# Nanobody design against LAGE3

The target is the EKC/KEOPS complex subunit LAGE3 from Bufo.

Target sequence: MMAAALQFQLHVPFPCSREAQIAHDSLSPDAEPRKGGVSKTLSVTDNVLHVQWRADEARILRVSVGSFLEHLSLVVQTMARFGPALPGPLTS

Starting nanobody, numbered sequentially along the chain: QVQLVESGGGLVQAGDSLRLSCAASGRTFSDYSMGWFRQALGKEREFVAVIFSIADATYYTDSVKGRFTISRDNAKNTVYLQMNSLKPEDTAVYYCARKANPGGGLELEESGYDYWGQGTQVTVSS

Computed backbone of the complex, before any changes:
Amino acid sequence: MMAAALQFQLHVPFPCSREAQIAHDSLSPDAEPRKGGVSKTLSVTDNVLHVQWRADEARILRVSVGSFLEHLSLVVQTMARFGPALPGPLTS
Amino acid sequence: QVQLVESGGGLVQAGDSLRLSCAASGRTFSDYSMGWFRQALGKEREFVAVIFSIADATYYTDSVKGRFTISRDNAKNTVYLQMNSLKPEDTAVYYCARKANPGGGLELEESGYDYWGQGTQVTVSS
Repeated sequence: MMAAALQFQLHVPFPCSREAQIAHDSLSPDAEPRKGGVSKTLSVTDNVLHVQWRADEARILRVSVGSFLEHLSLVVQTMARFGPALPGPLTS
Repeated sequence: QVQLVESGGGLVQAGDSLRLSCAASGRTFSDYSMGWFRQALGKEREFVAVIFSIADATYYTDSVKGRFTISRDNAKNTVYLQMNSLKPEDTAVYYCARKANPGGGLELEESGYDYWGQGTQVTVSS
């Protein structure tokens, strides 16, 4: 039997496409990790962030998805408090 | 003391659409992830979809991806399952369920849920 990659896909809606894009940029991996048997691809369509996993093992997938959800929670909380207008000076 | 009441089931033809609703009683509805399961005659109850409390992220079993959409309205304490392009193999009793622990988690098995509705029958004729 050929070892098939496990797949998992989340769909995360946002109030507008700008917020979906901000979340995409904040949650994107720094590099394409081929090590560890899991990869994650983010994309935005309209107001929806799509996250696609491919993993070699279910345990690795569950850890990666759980970690993503924790990071997503932090990003959403941050955007709710500071997203439209950050309280702080900008040099201009 | 959470009660879940499903509605919207019925008899339809293949290719039709149905929308199921699940009204939840009690407070803190928005703190919990909510799921849909289904049980066809003679089979074990199986996972269909979940909407996470975190950012309303969603996940679907492979057989319904692209056809079913789970959503929620926290103001109305209601979760929905929009079922498009229905097939005879979608025939089942559909159950709404609340995850046992607030917040995230990937417990997609029945044991991860602490409250269940009575179910609503969906029958899809060919």

All structures and outcomes here come from a prediction model, with nothing measured in the lab.

## CDR2 and the His11 strand

Trial 1 is A55M, at a CDR2 alanine that rests on the target's helical Leu72. Predicted affinity is far lower, and the starting design remains the parent. The model cannot place the variant reliably, perhaps because methionine needs more room than this spot offers.

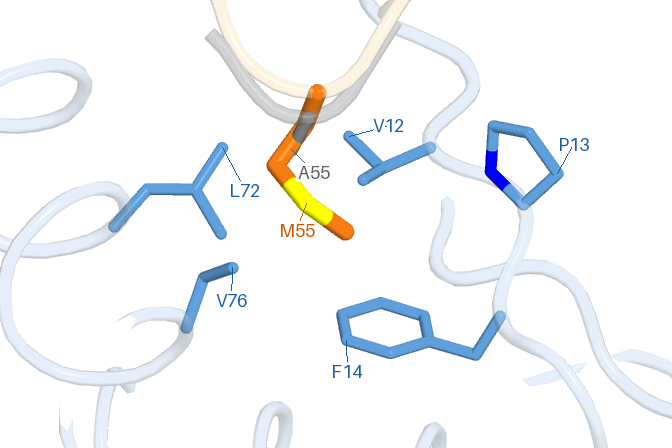
A55M near target Leu72 and Val76, with the old side chain gray, the new one orange and target residues blue. Throughout, dashed lines are the polar contacts of just the one model drawn; the discussion ignores those that don't recur across predictions.

Trial 2, T58Y, changes a CDR2 threonine whose backbone hydrogen-bonds to that of target His11. The variant ranks higher and becomes the parent. Tyr58 keeps the bond and lays its ring against target His11 and Pro13, while binder Tyr60 loses touch with His11. The broad ring probably covers this strand better than threonine can.

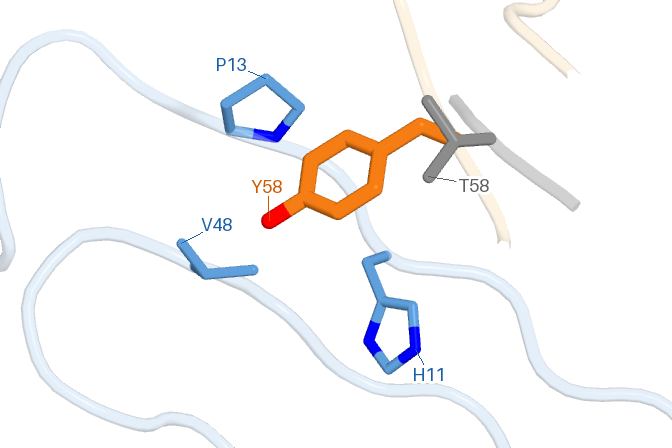
T58Y with target His11, Pro13 and Val48.

Trial 3 tests D56L+A57V in CDR2, where Asp56 grazes target His11 and Pro13 and Ala57 sits against target Leu10 and Val12. The pair is predicted to be strongly deleterious and is dropped. No dependable complex emerges. A branched valine may crowd the strand, though either swap could be responsible.

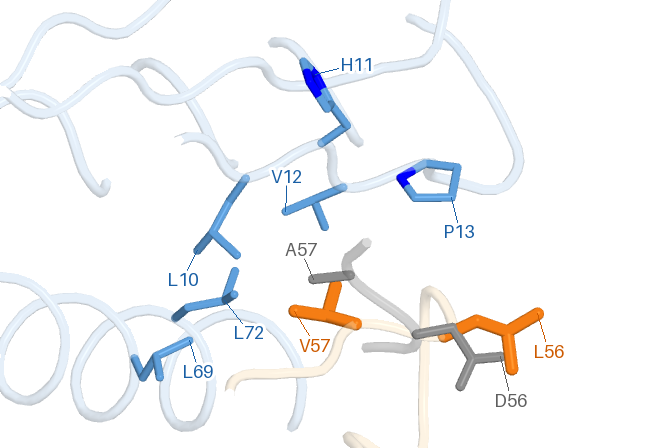
D56L+A57V beside target Leu10 through Pro13.

Trial 4, A57L+G104A, enlarges the same alanine and a CDR3 glycine that brushes target Arg62. It ranks far below the parent. Its placement is uncertain, and both crowding at position 57 and lost loop flexibility at 104 are plausible causes.

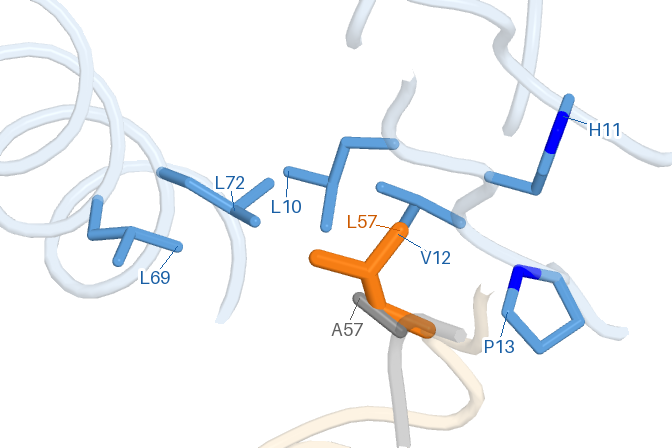
A57L overlaid on the parent's pose, near target Leu10 and Val12.

Trial 5 is Y58T+K99E, removing the ring from target His11 and Pro13 and reversing the charge of a CDR3 lysine with no lasting target contact. This is expected to be a much weaker binder. Thr58 only skims target Gln9, Leu10 and His11, and Glu99 stays out of contact. Since threonine made the backbone bond in the starting design and now does not, K99E may contribute indirectly.

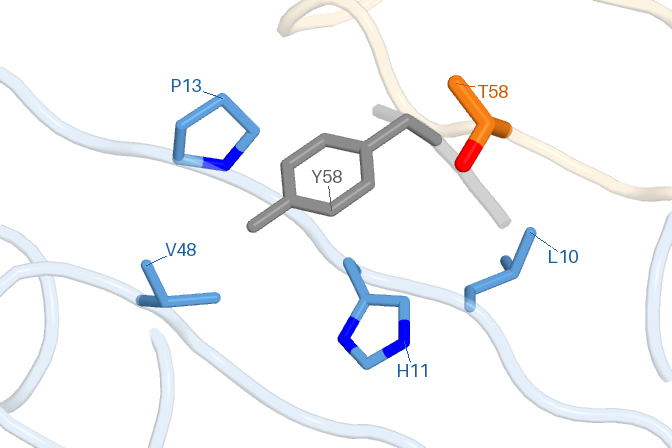
Y58T with target Leu10, His11 and Pro13.

Trial 6, D56Y+A57V, returns to the aspartate skirting target His11 and Pro13 and the alanine on target Leu10 and Val12. By the score it is far inferior. The model settles on no clear arrangement; valine is again a suspect, but the added tyrosine could also interfere.

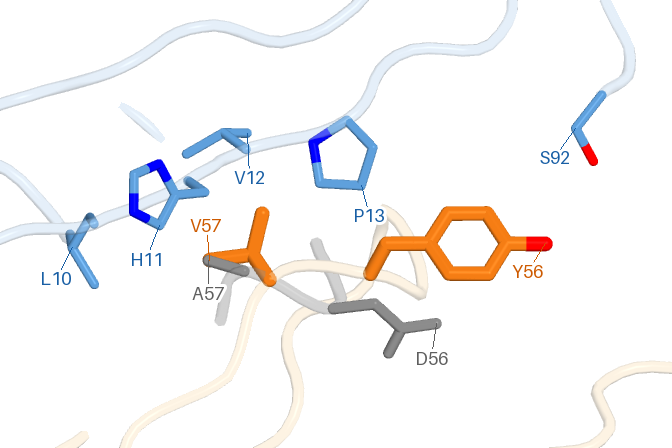
D56Y+A57V beside target Leu10 through Pro13.

Trial 7 combines I54N+A57V. Besides the strand-facing alanine, it alters a CDR2 isoleucine lying on target Leu69, Leu72 and Ser73. Predicted affinity falls steeply, so the T58Y design stays the parent. There is no trustworthy pose, but polar asparagine would be a poor partner for two leucines. Every enlargement of Ala57 has ranked far lower, although none was tested alone.

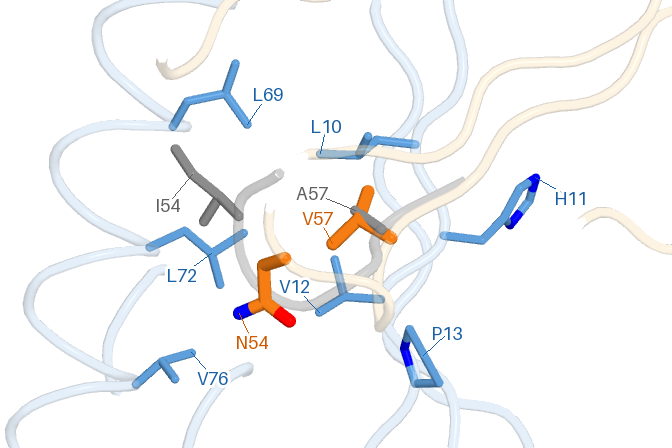
I54N+A57V overlaid on the parent's pose, with target Leu10, Val12, Leu69 and Leu72.

## The helix face and the Phe8 end of the strand

Trial 8, I54V+Y59Q, trims that helix-facing isoleucine and replaces a CDR2 tyrosine leaning on target Gln9. The combination is predicted to be beneficial, and both swaps carry forward. Val54 holds target Leu72 and Ser73 but gives up Leu69. Gln59 still lies against Gln9 and adds a hydrogen bond to its backbone, which may explain the gain, though the two swaps are not separated.

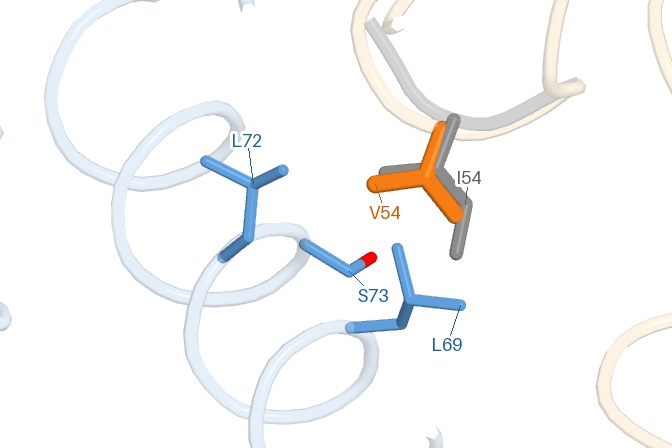
I54V with target Leu69, Leu72 and Ser73.

Trial 9 is F52L+E107W. Phe52 in CDR2 touches target Leu10 and Leu69, while Glu107 in CDR3 has no consistent partner. Predicted affinity is higher, making this the new parent. Leu52 keeps both leucine contacts, and Trp107 reaches target Phe8 and Val65. Binder Val54 now meets Leu69, while binder Ala57 leaves Leu10. Covering a nonpolar patch with an indole ring is a likely benefit, but the smaller residue at 52 may help too.

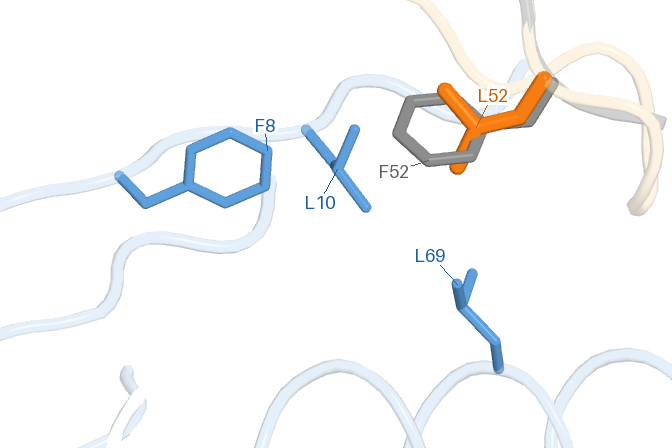
F52L with target Phe8, Leu10 and Leu69.

## Position 58 at the strand edge

Trial 10, Y58W+W107Y, exchanges the aromatics on target His11 and Pro13 and on target Phe8 and Val65. The variant ranks much lower. The nanobody docks differently, with Trp58 just reaching target Leu74, and Tyr107 lying on Leu74 and making a backbone hydrogen bond to target Gln77. Ring size and shape appear to matter at one or both positions.

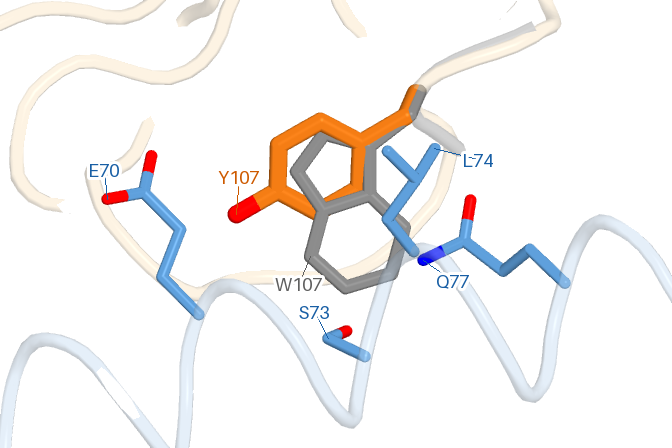
W107Y with the parent superposed on the variant, near target Leu74 and Gln77.

Trial 11 tries Y58N+G105S, changing the tyrosine on target His11 and Pro13 and a CDR3 glycine at the fringe of target Arg62. A far weaker binder is expected. The modelled docking is unreliable. Asparagine probably cannot replace the ring's packing, and serine may restrict the loop.

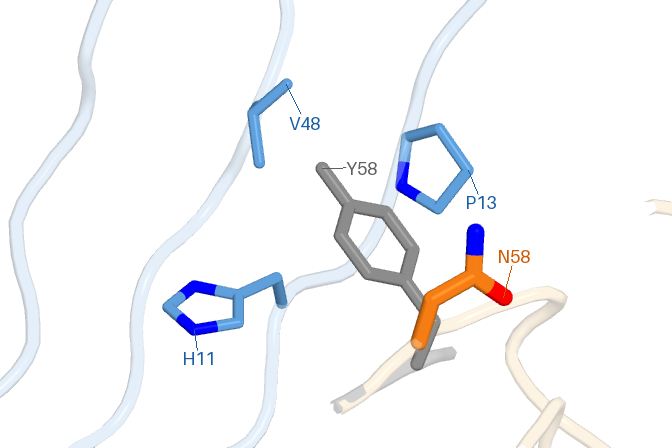
Y58N overlaid on the parent's pose, with target His11 and Pro13.

Trial 12, Y58R+L108I, alters the same tyrosine and a CDR3 leucine that contacts target Phe8. It is markedly inferior by the score, and no convincing complex forms in the model. Flexible, charged arginine may cover the strand poorly, while isoleucine's branch near the backbone could disturb CDR3.

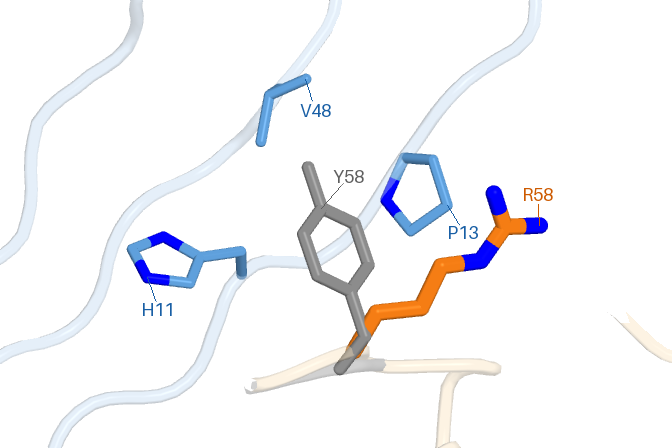
Y58R overlaid on the parent's pose, with target His11 and Pro13.

Trial 13 pairs Y58N+Q59L, at neighbors that touch target His11 and Pro13, and target Gln9, respectively. Predicted affinity is much lower, and the parent stands. The binding mode is unresolved. Losing the ring is again a possible cause, as is losing glutamine's polar amide beside the strand.

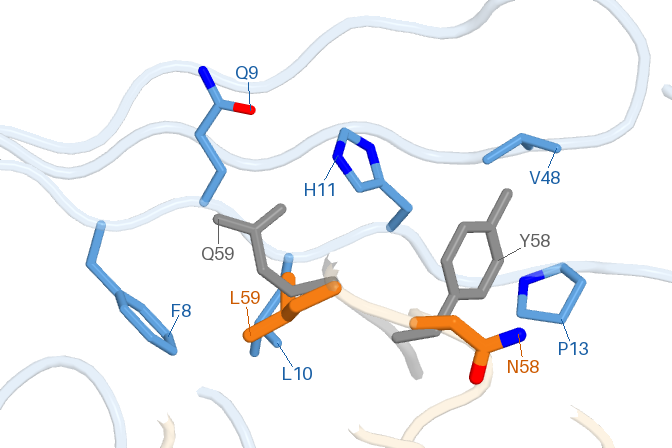
Y58N+Q59L overlaid on the parent's pose, with target Gln9, His11 and Pro13.

## The nonpolar surface around Phe8 and Leu69

Trial 14 is W107K+L108V. Both CDR3 residues touch target Phe8, and the tryptophan also meets target Val65. The swaps are predicted to be highly deleterious together, leaving no credible pose. A charged lysine and a shorter valine would presumably cover this greasy patch poorly.

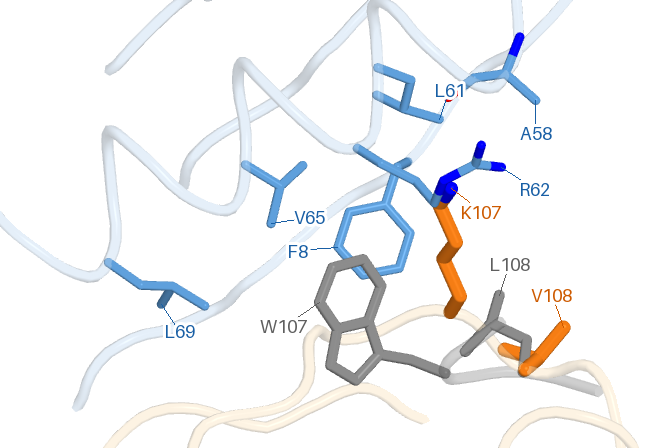
W107K+L108V overlaid on the parent's pose, with target Phe8, Arg62 and Val65.

Trial 15, L52R+A55F, changes the leucine on target Leu10 and Leu69 and the alanine on target Leu72. It ranks far lower, with its position on the target undetermined. Arginine would put a charge among leucines, and phenylalanine may be too bulky at 55, as methionine seemed to be.

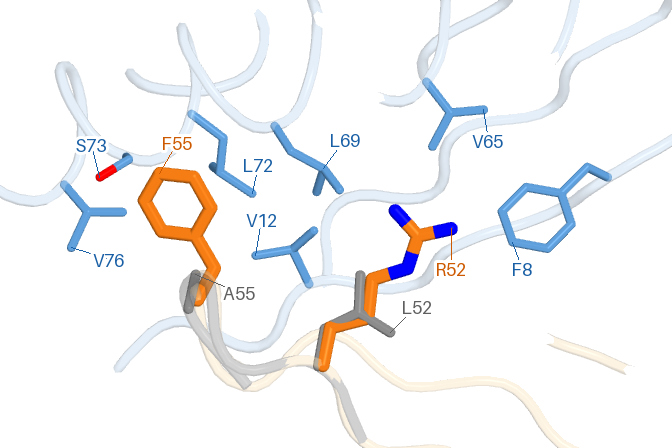
L52R+A55F overlaid on the parent's pose, with target Leu69 and Leu72.

Trial 16 makes the single swap W107P, removing the indole from target Phe8 and Val65. Predicted affinity drops sharply. The nanobody shifts to another pose, with Pro107 against target Ser73, Leu74 and Gln77. This suggests that tryptophan helps hold the orientation, although proline may also bend the loop.

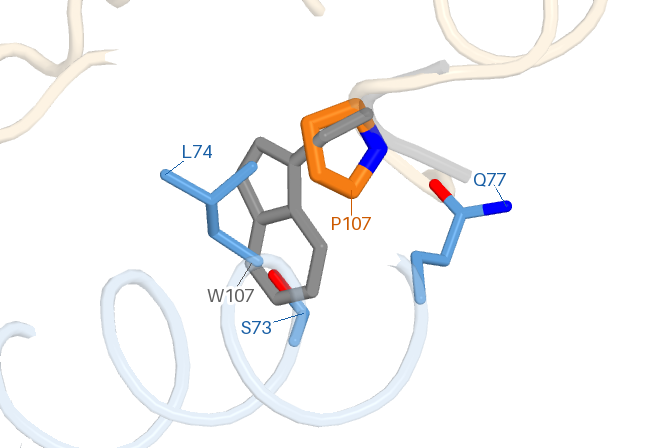
W107P with the parent superposed on the variant, near target Ser73, Leu74 and Gln77.

## The whole interface

The best design comes from trial 9 and carries F52L+I54V+T58Y+Y59Q+E107W. It ranks far above the start, and its interface is predicted with confidence.

Final sequence: QVQLVESGGGLVQAGDSLRLSCAASGRTFSDYSMGWFRQALGKEREFVAVILSVADAYQYTDSVKGRFTISRDNAKNTVYLQMNSLKPEDTAVYYCARKANPGGGLWLEESGYDYWGQGTQVTVSS

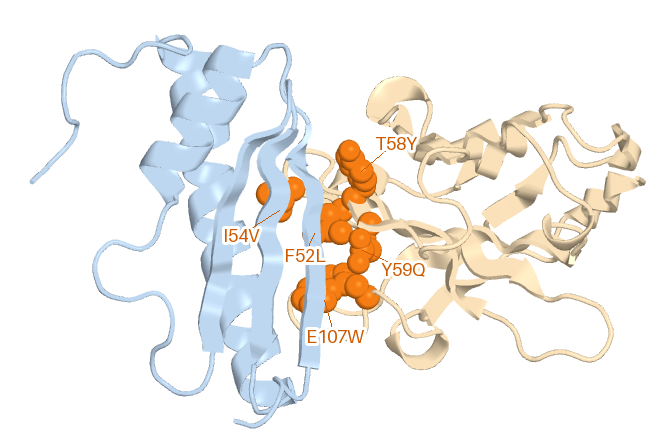
The final complex, with the target pale blue, the binder pale orange and side chains that differ from the start as orange spheres.

The predictions favor a binder that follows the target's Gln9 to Pro13 strand while covering the adjoining nonpolar helix face. Binder Tyr58 bonds backbone to backbone with target His11 and packs on His11 and Pro13, with polar Gln59 beside target Gln9. Moderate aliphatic side chains, Leu52 and Val54, suit target Leu10, Leu69 and Leu72. In CDR3, a large aromatic at 107 covers target Phe8 and Val65, supported by Leu108 on Phe8.

The predictions also favor keeping binder positions 55 and 57 small. They argue against replacing Tyr58 or Trp107, and against charged or polar groups at 52, 54 and 107. Most of these cautions rest on paired swaps, with only T58Y, A55M and W107P tested singly.